Mutating a minibinder against a SPOR domain

An asparagine in a loop of the target, with three binder side chains gathered around it, marks the site studied here. The target is a SPOR domain-containing protein from an unclassified Azospirillum, possibly just one domain of it, and the binder is a helical protein of 87 residues. All structures and outcomes below are computed, and none comes from an experiment.

Target sequence: RAAPAATPAPTPAVVGGSGGWRVQLASVRSEGEAAAEWRRLAGRHSDALGGLSMHVAKVDLGPKGVFYRVQGAGADEARAKSVCAQLRAQNVGCVVVRP

Starting binder: SEYERVLKKVKKYLKQKKFTEAFKHTLAHGYQEFRQDLMEMIEKEAVKHGDYKLAARTLKTLIEAVPSKAKKYKAKLKKVKKLLAAQ

Predicted complex (target, then binder):
């Protein structure tokens, strides 16, 4: 009996990003859309986003309603800046998010 | 808030007719939940003032970023490309 407590299946939502740097890529209206958008972006921009984990943050923006922010997590500062520079060169919005 | 700061800067660039600067600032600093609104604002002002090249760039960005409204943006892009060719 060496197995640790429950090993949940991998989920589209990353459990607690590293607390490190993130890149914010998109904002959508549901968790399902967030997972789909991450797959689309990570597939389309695999060079930039490869190795980053999906992180989805739910935010209430008052009059604009509730959004699900699609972020790539697990970067250090240099990686996050490089990812966003690559995406912005392709006219894809990308905001570097501090831990 | 970051949105309010980005919005203020984008509006300042638009008043100065610095459409490319507004576009670039939005890509680098605009949170995604407001980026669509900011890009639509930039496109409208660029068209109003005859910067059809920047308007087209902005519409191409919107087509990729907002698939649910891509048909609308493609129609606008077709019109803007005709205006650009006639310039």

That asparagine is the target's Asn91, initially met by the binder's Phe23, Leu27 and Arg57. Nearby, the binder's Gln32 and Glu33 lie against the target's strands, and its Glu64 reaches a helix bearing Arg40 and Arg44. Mutations always refer to the binder, and each trial is built on and compared with the best design so far.

Trial 1 makes L27K, which is predicted to reduce affinity sharply. The binder's Leu27, in helix 2, rests against the target's Asn91 and Gly93 and forms a backbone-to-backbone hydrogen bond with Cys94. With lysine, the binder can no longer be placed reliably. A charge probably sits poorly where a nonpolar side chain covers this loop. Leucine stays.

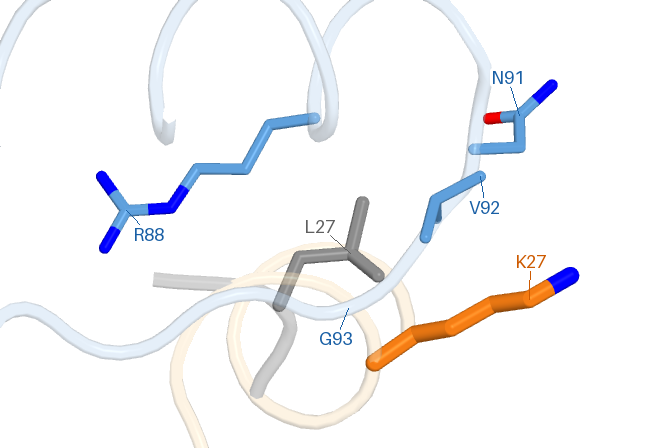
L27K beside the target's Arg88, Asn91, Val92 and Gly93, with the old side chain gray, the new one orange and target residues blue. The close-ups each come from a single predicted structure, whose polar contacts are dashed; a bond that most other predictions lack is treated as absent in the text.

Trial 2 tests E64N, which leaves the predicted interaction about as it was. In helix 4, the binder's Glu64 hydrogen-bonds through its backbone to the target's Arg40 and forms a salt bridge with Arg44. Asparagine keeps the former and replaces the latter with a hydrogen bond, suggesting that a neutral polar group can serve here. The mutation is not kept.

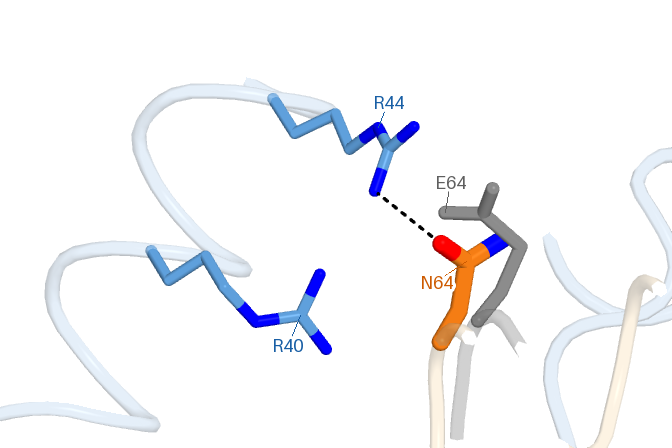
E64N with the target's Arg40 and Arg44.

In trial 3, with T61S, the binder is predicted to hold the target more firmly. Its Thr61, in helix 4, only grazes the target's Asn91, whereas serine settles against that residue and hydrogen-bonds to its backbone. Removing threonine's methyl group may let the hydroxyl find a better angle. Although the binder's Gln32 loses a hydrogen bond to the target's Gln24, this becomes the best design so far.

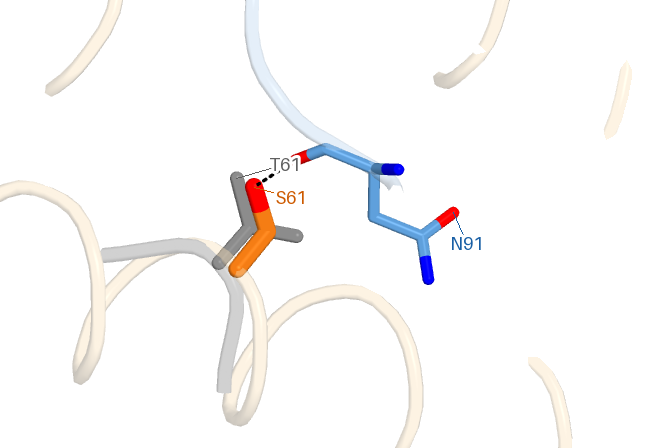
T61S with the target's Asn91.

Trial 4 introduces Y31P, and the modelled hold becomes much tighter. The binder's Tyr31, in the loop before helix 3, leans on the target's Arg69, which proline scarcely reaches. Next door, the binder's Gln32 recovers its hydrogen bond to the target's Gln24. Proline restricts the backbone, so it may steady the loop and position the residues that follow. Y31P is carried forward.

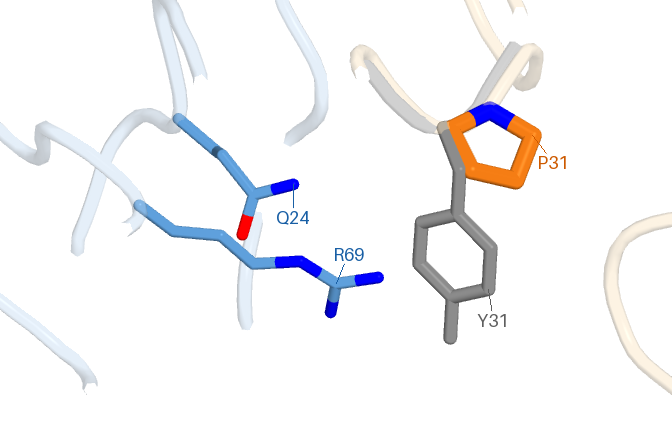
Y31P with the target's Gln24 and Arg69.

Trial 5 changes the binder by A28W, E33I and F34D, and severely impaired binding is predicted. Trp28 touches the target's Arg88 as alanine did, and Asp34 trades nonpolar contacts for a salt bridge with the target's Lys64. Ile33 still meets the target's Leu61 and Phe67 but cannot make glutamate's hydrogen bond to Ser27 or salt bridge with Arg69. The backbone bond to the target's Cys94 also goes. These polar losses plausibly outweigh the new bridge, and the set is dropped.

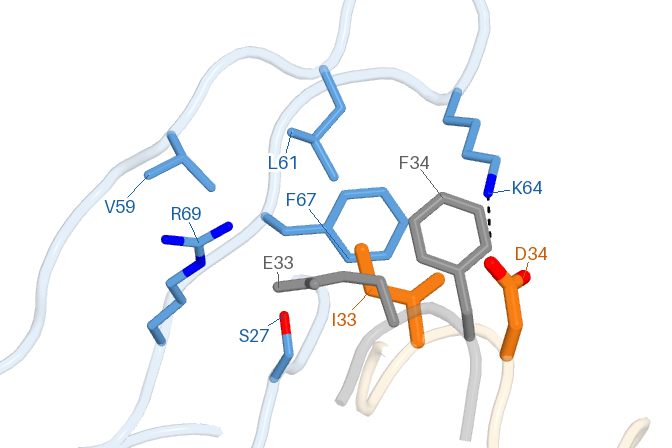
E33I and F34D with the target's Ser27, Leu61, Lys64, Phe67 and Arg69.

If L27S, E33K and S61T are introduced, as in trial 6, the predicted verdict is a large impairment. No dependable arrangement of the complex emerges. The mutations shrink the leucine covering the target's loop, put a positive charge where glutamate paired with the target's Arg69, and undo the serine at Asn91. Any of these could contribute, and none is kept.

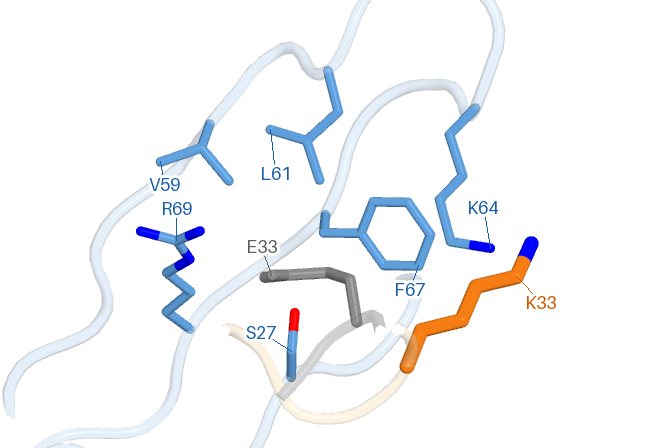
E33K, laid onto the earlier design's pose, with the target's Ser27, Leu61, Lys64, Phe67 and Arg69.

Trial 7 combines E33S, F34Q and R35Y in helix 3 and is predicted to be strongly affinity-reducing. The original residues reach from the target's Ser27, Arg69 and Lys64 across to Gly93, while the variant's position is uncertain. Serine lacks glutamate's reach and charge, a possible cause that cannot be separated from the other mutations. The set is discarded.

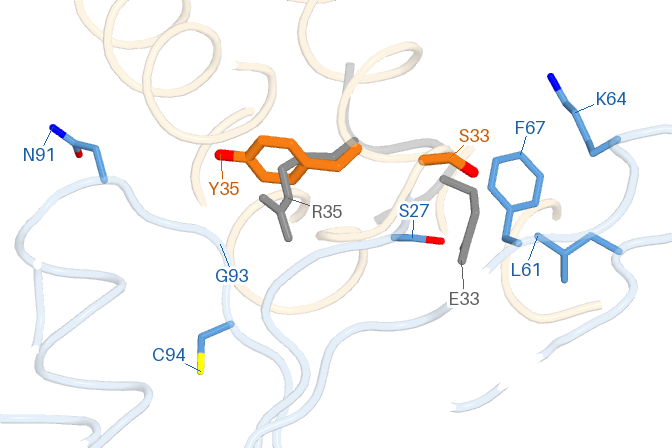
E33S and R35Y with the target's Ser27, Leu61, Lys64, Phe67 and Gly93.

Trial 8 brings F34Y, D37E and V66F, which together strengthen the predicted interaction. The binder's Tyr34 keeps phenylalanine's contact with the target's Lys64 but not with Leu61. Positions 37 and 66 make no lasting contact before or after. Elsewhere, the binder's Pro67 comes against the target's Arg40, while its Glu64 loses a salt bridge to that arginine. The contacts do not clearly explain the gain. All three mutations are carried forward.

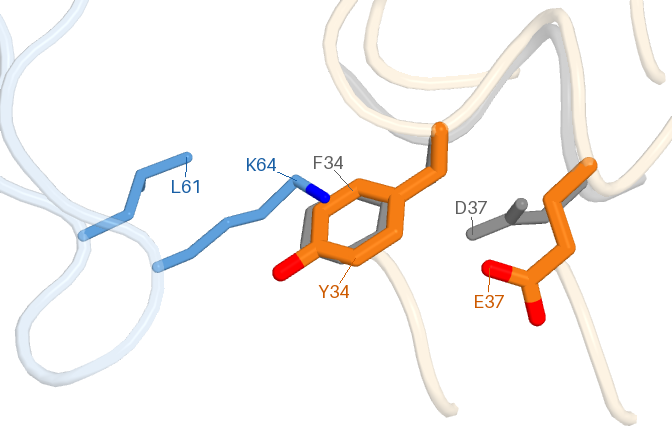
F34Y and D37E with the target's Leu61 and Lys64.

With K81E in trial 9, the binder is expected to hold the target about as firmly as before. Neither lysine nor glutamate at this helix 5 position engages the target, which probably explains why reversing the charge matters so little. Lysine is retained.

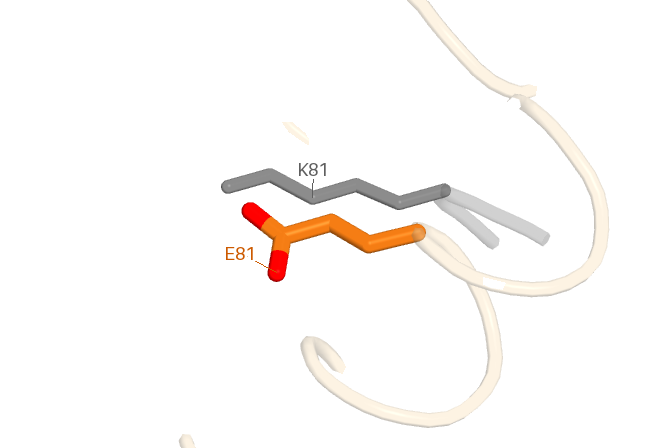
K81E, with no target residue close enough to be drawn.

Trial 10 makes L27D, R57S and S61D, and the computed hold is far looser. All three original residues touch the target's Asn91, with Arg57 and Ser61 hydrogen-bonding to it. The variant has no trustworthy placement. Crowding acids around this uncharged loop while removing the arginine is probably costly, and the mutations are rejected.

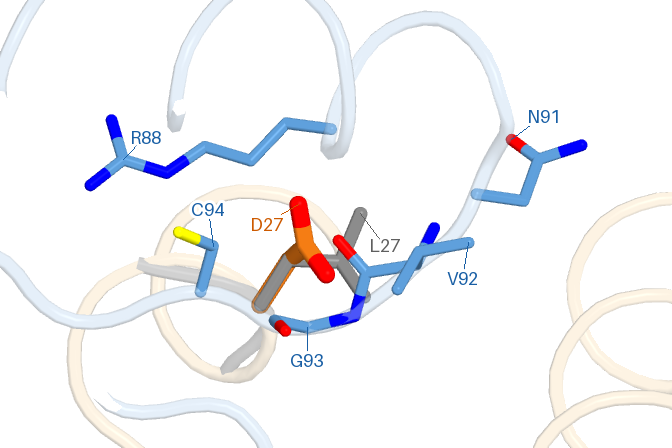
L27D, laid onto the earlier design's pose, with the target's Arg88, Asn91, Val92, Gly93 and Cys94.

Trial 11 applies Y34E, R35S and R57S, and weaker binding is predicted to follow. Glu34 only brushes the target's Lys64, despite their opposite charges. The short serines give up the hydrogen bonds that Arg35 made to the backbone of the target's Leu25 and Arg57 made to Asn91. The binder shifts, gaining backbone hydrogen bonds to the target's Arg88 and Gln24 but losing the one to Cys94. That exchange appears unfavorable and is not kept.

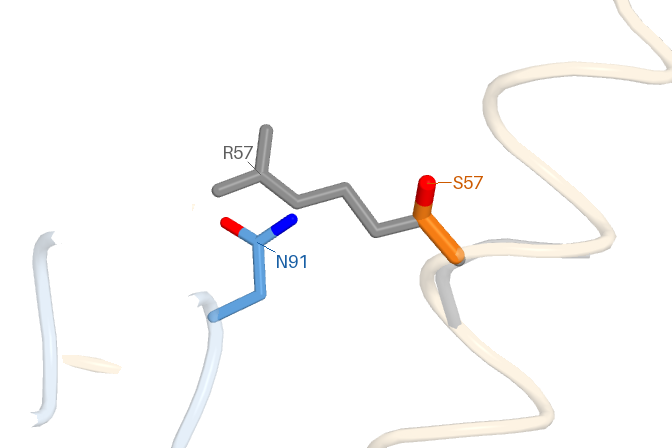
R57S with the target's Asn91, the old binder laid onto the new pose.

When trial 12 introduces M39N, T58V and E64D, the predicted verdict is improvement. Positions 39 and 58 have no sustained target contact in either form. The shorter Asp64 gives up glutamate's contacts with the target's His45 and Val92 but forms salt bridges with both Arg40 and Arg44. The binder's Gln32 gains a hydrogen bond to the backbone of the target's Ala26, and its Glu33 gains a backbone hydrogen bond to Lys64. Better charge pairing may help, though no mutation is isolated. This is now the best design so far.

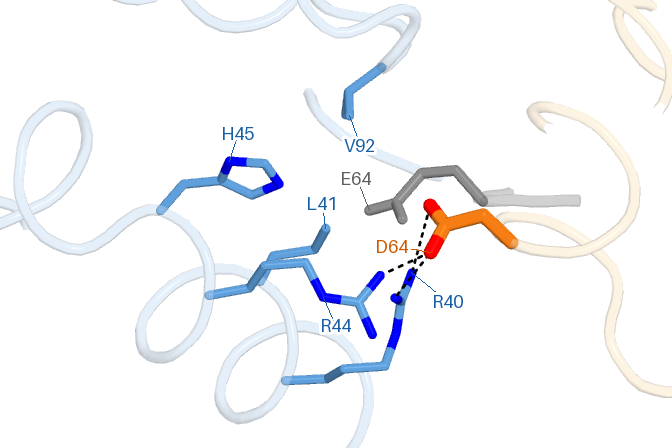
E64D with the target's Arg40, Arg44, His45 and Val92.

Trial 13 combines E33Y, E37L and D64N, for a steep fall in predicted affinity. Tyr33 touches the target's Leu61 and Phe67 but loses the bonds to Ser27 and Arg69. Leu37 removes a salt bridge that Glu37 makes with the target's Lys64 in the best design so far, and Asn64 hydrogen-bonds to the arginines without pairing charges. Stripping these acids from a positively charged surface is the likely problem. All three acids stay.

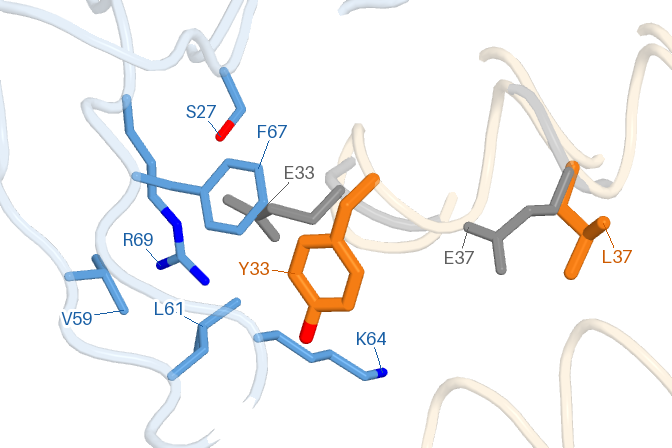
E33Y and E37L with the target's Ser27, Leu61, Lys64, Phe67 and Arg69.

Trial 14 tests E33R alone, and it greatly weakens the modelled interaction. The binder's Glu33 lies along the target's Leu61 and Phe67 while bonding to Ser27 and Arg69. With arginine, no convincing complex is found. Repulsion from the target's Arg69 and Lys64 may contribute, but the neutral replacements also appear in much weaker variants, suggesting that the acid itself matters. Glutamate remains.

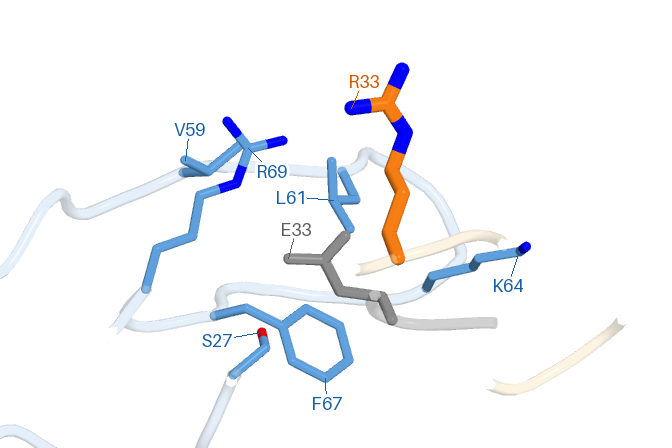
E33R with the target's Ser27, Leu61, Lys64, Phe67 and Arg69.

With L27Q, A28Q and R57Y in trial 15, the binder is predicted to hold the target far less firmly. Gln27 keeps the backbone bond to the target's Cys94 and adds hydrogen bonds to Asn91, but loses leucine's contact with Arg88. Gln28 still touches that arginine, and Tyr57 meets Asn91 without hydrogen-bonding to it. New hydrogen bonds must repay the cost of shedding water, and these may not. The set is dropped.

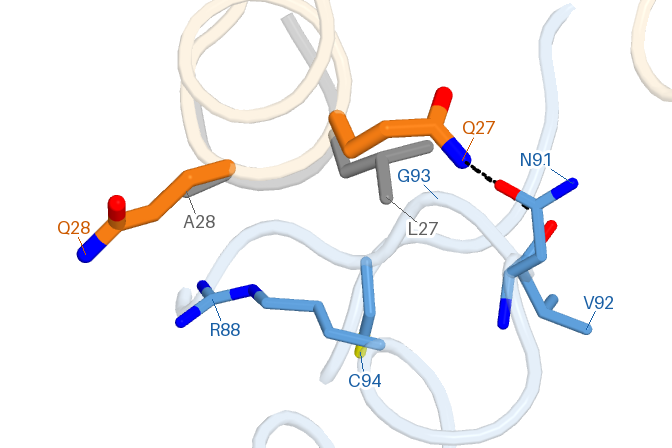
L27Q and A28Q with the target's Arg88, Asn91, Gly93 and Cys94.

Trial 16 makes E33R, Y34L and E37F, and the expected hold is much looser. All three original residues contact the target's Lys64, and the variant cannot be positioned with any certainty. Since E33R does this by itself, the trial says little about the other mutations. None is adopted.

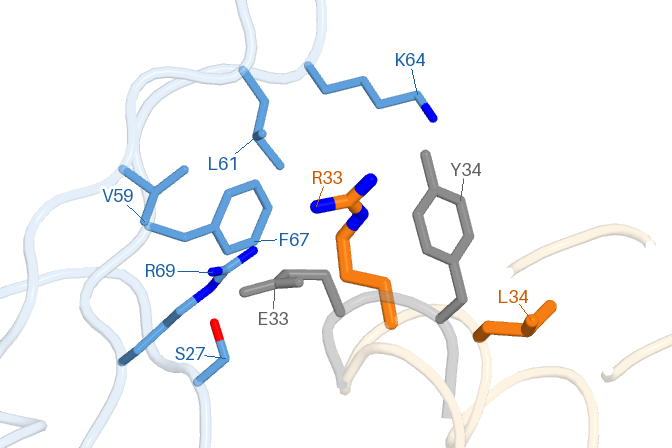
E33R and Y34L with the target's Ser27, Leu61, Lys64, Phe67 and Arg69.

Trial 17 changes the binder by K9T, Y34F and S61T, and predicted binding is impaired. Position 9, in helix 1, stays clear of the target, and Phe34 meets the target's Lys64 as tyrosine does. Thr61 touches the target's Asn91 but lacks serine's hydrogen bond to its backbone, and the binder's Glu33 and Asp64 lose their backbone hydrogen bonds. The result fits the preference for serine in trial 3, though the other mutations may contribute. The set is not kept.

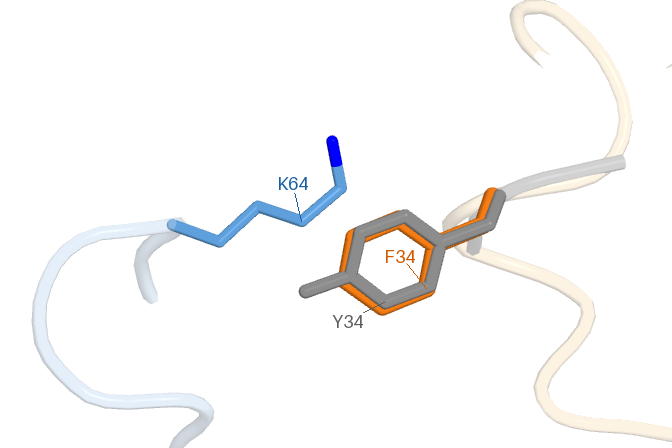
Y34F with the target's Lys64.

If H29Q, Y34H and R57Q are introduced, as in trial 18, the prediction is much weaker binding. Loop position 29 skims the target's Val95 either way, and His34 keeps contact with the target's Lys64, although the binder's Glu33 loses it. Gln57 no longer engages the target's Asn91, perhaps because it is shorter than arginine. That loss is a plausible cause, though not an isolated one, and the mutations are discarded.

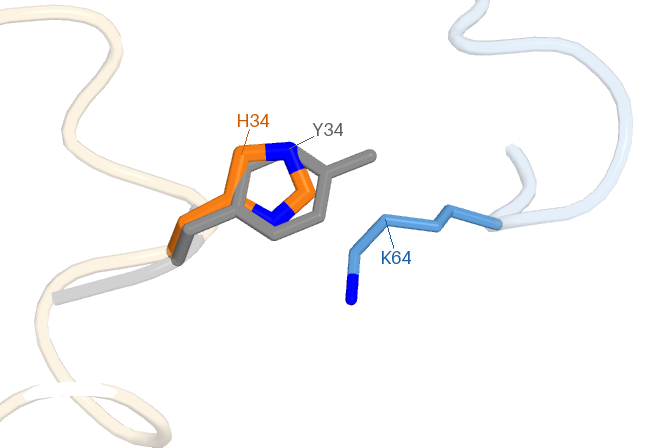
Y34H with the target's Lys64.

The best design overall comes from trial 12 and carries Y31P, F34Y, D37E, M39N, T58V, S61 from T61S, E64D and V66F. Its interface is modelled with confidence, and it is predicted to bind far better than the start.

Final binder: SEYERVLKKVKKYLKQKKFTEAFKHTLAHGPQEYRQELNEMIEKEAVKHGDYKLAARVLKSLIDAFPSKAKKYKAKLKKVKKLLAAQ

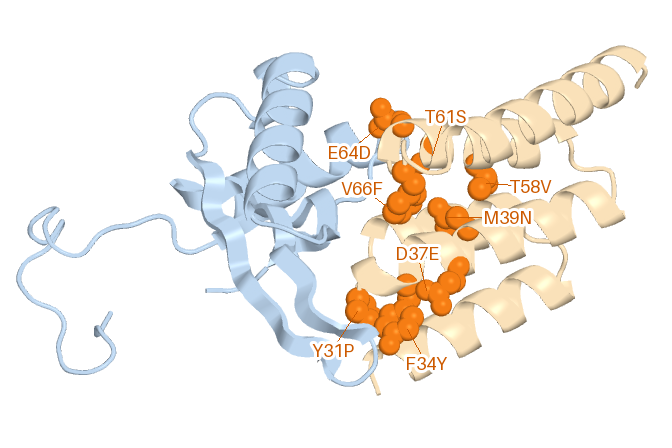
The whole final complex, with the target pale blue, the binder pale orange and side chains that differ from the start as orange spheres.

Around the target's Asn91 loop, the predictions favor a nonpolar leucine at binder position 27, with its backbone bonded to the target's Cys94, and a small serine at 61 to reach the backbone of Asn91. They also appear to favor a long hydrogen-bond donor, arginine, at 57, although it is only ever replaced in combination. The binder's Phe23 and Ala28 complete this patch.

Along the target's strands, the predictions favor proline at binder position 31, beside the Gln32 that bonds to the target's Gln24 and Ala26, and glutamate at 33 to engage Ser27 and Arg69. With less certainty, they favor tyrosine at 34 and glutamate at 37 against the target's Lys64. Facing the target's Arg40 and Arg44, the best design has aspartate at binder position 64, though asparagine can stand in for glutamate there. The changes to avoid are charged or polar replacements for the binder's Leu27, loss of the acid at 33, threonine at 61 and, more tentatively, any substitute for Arg57.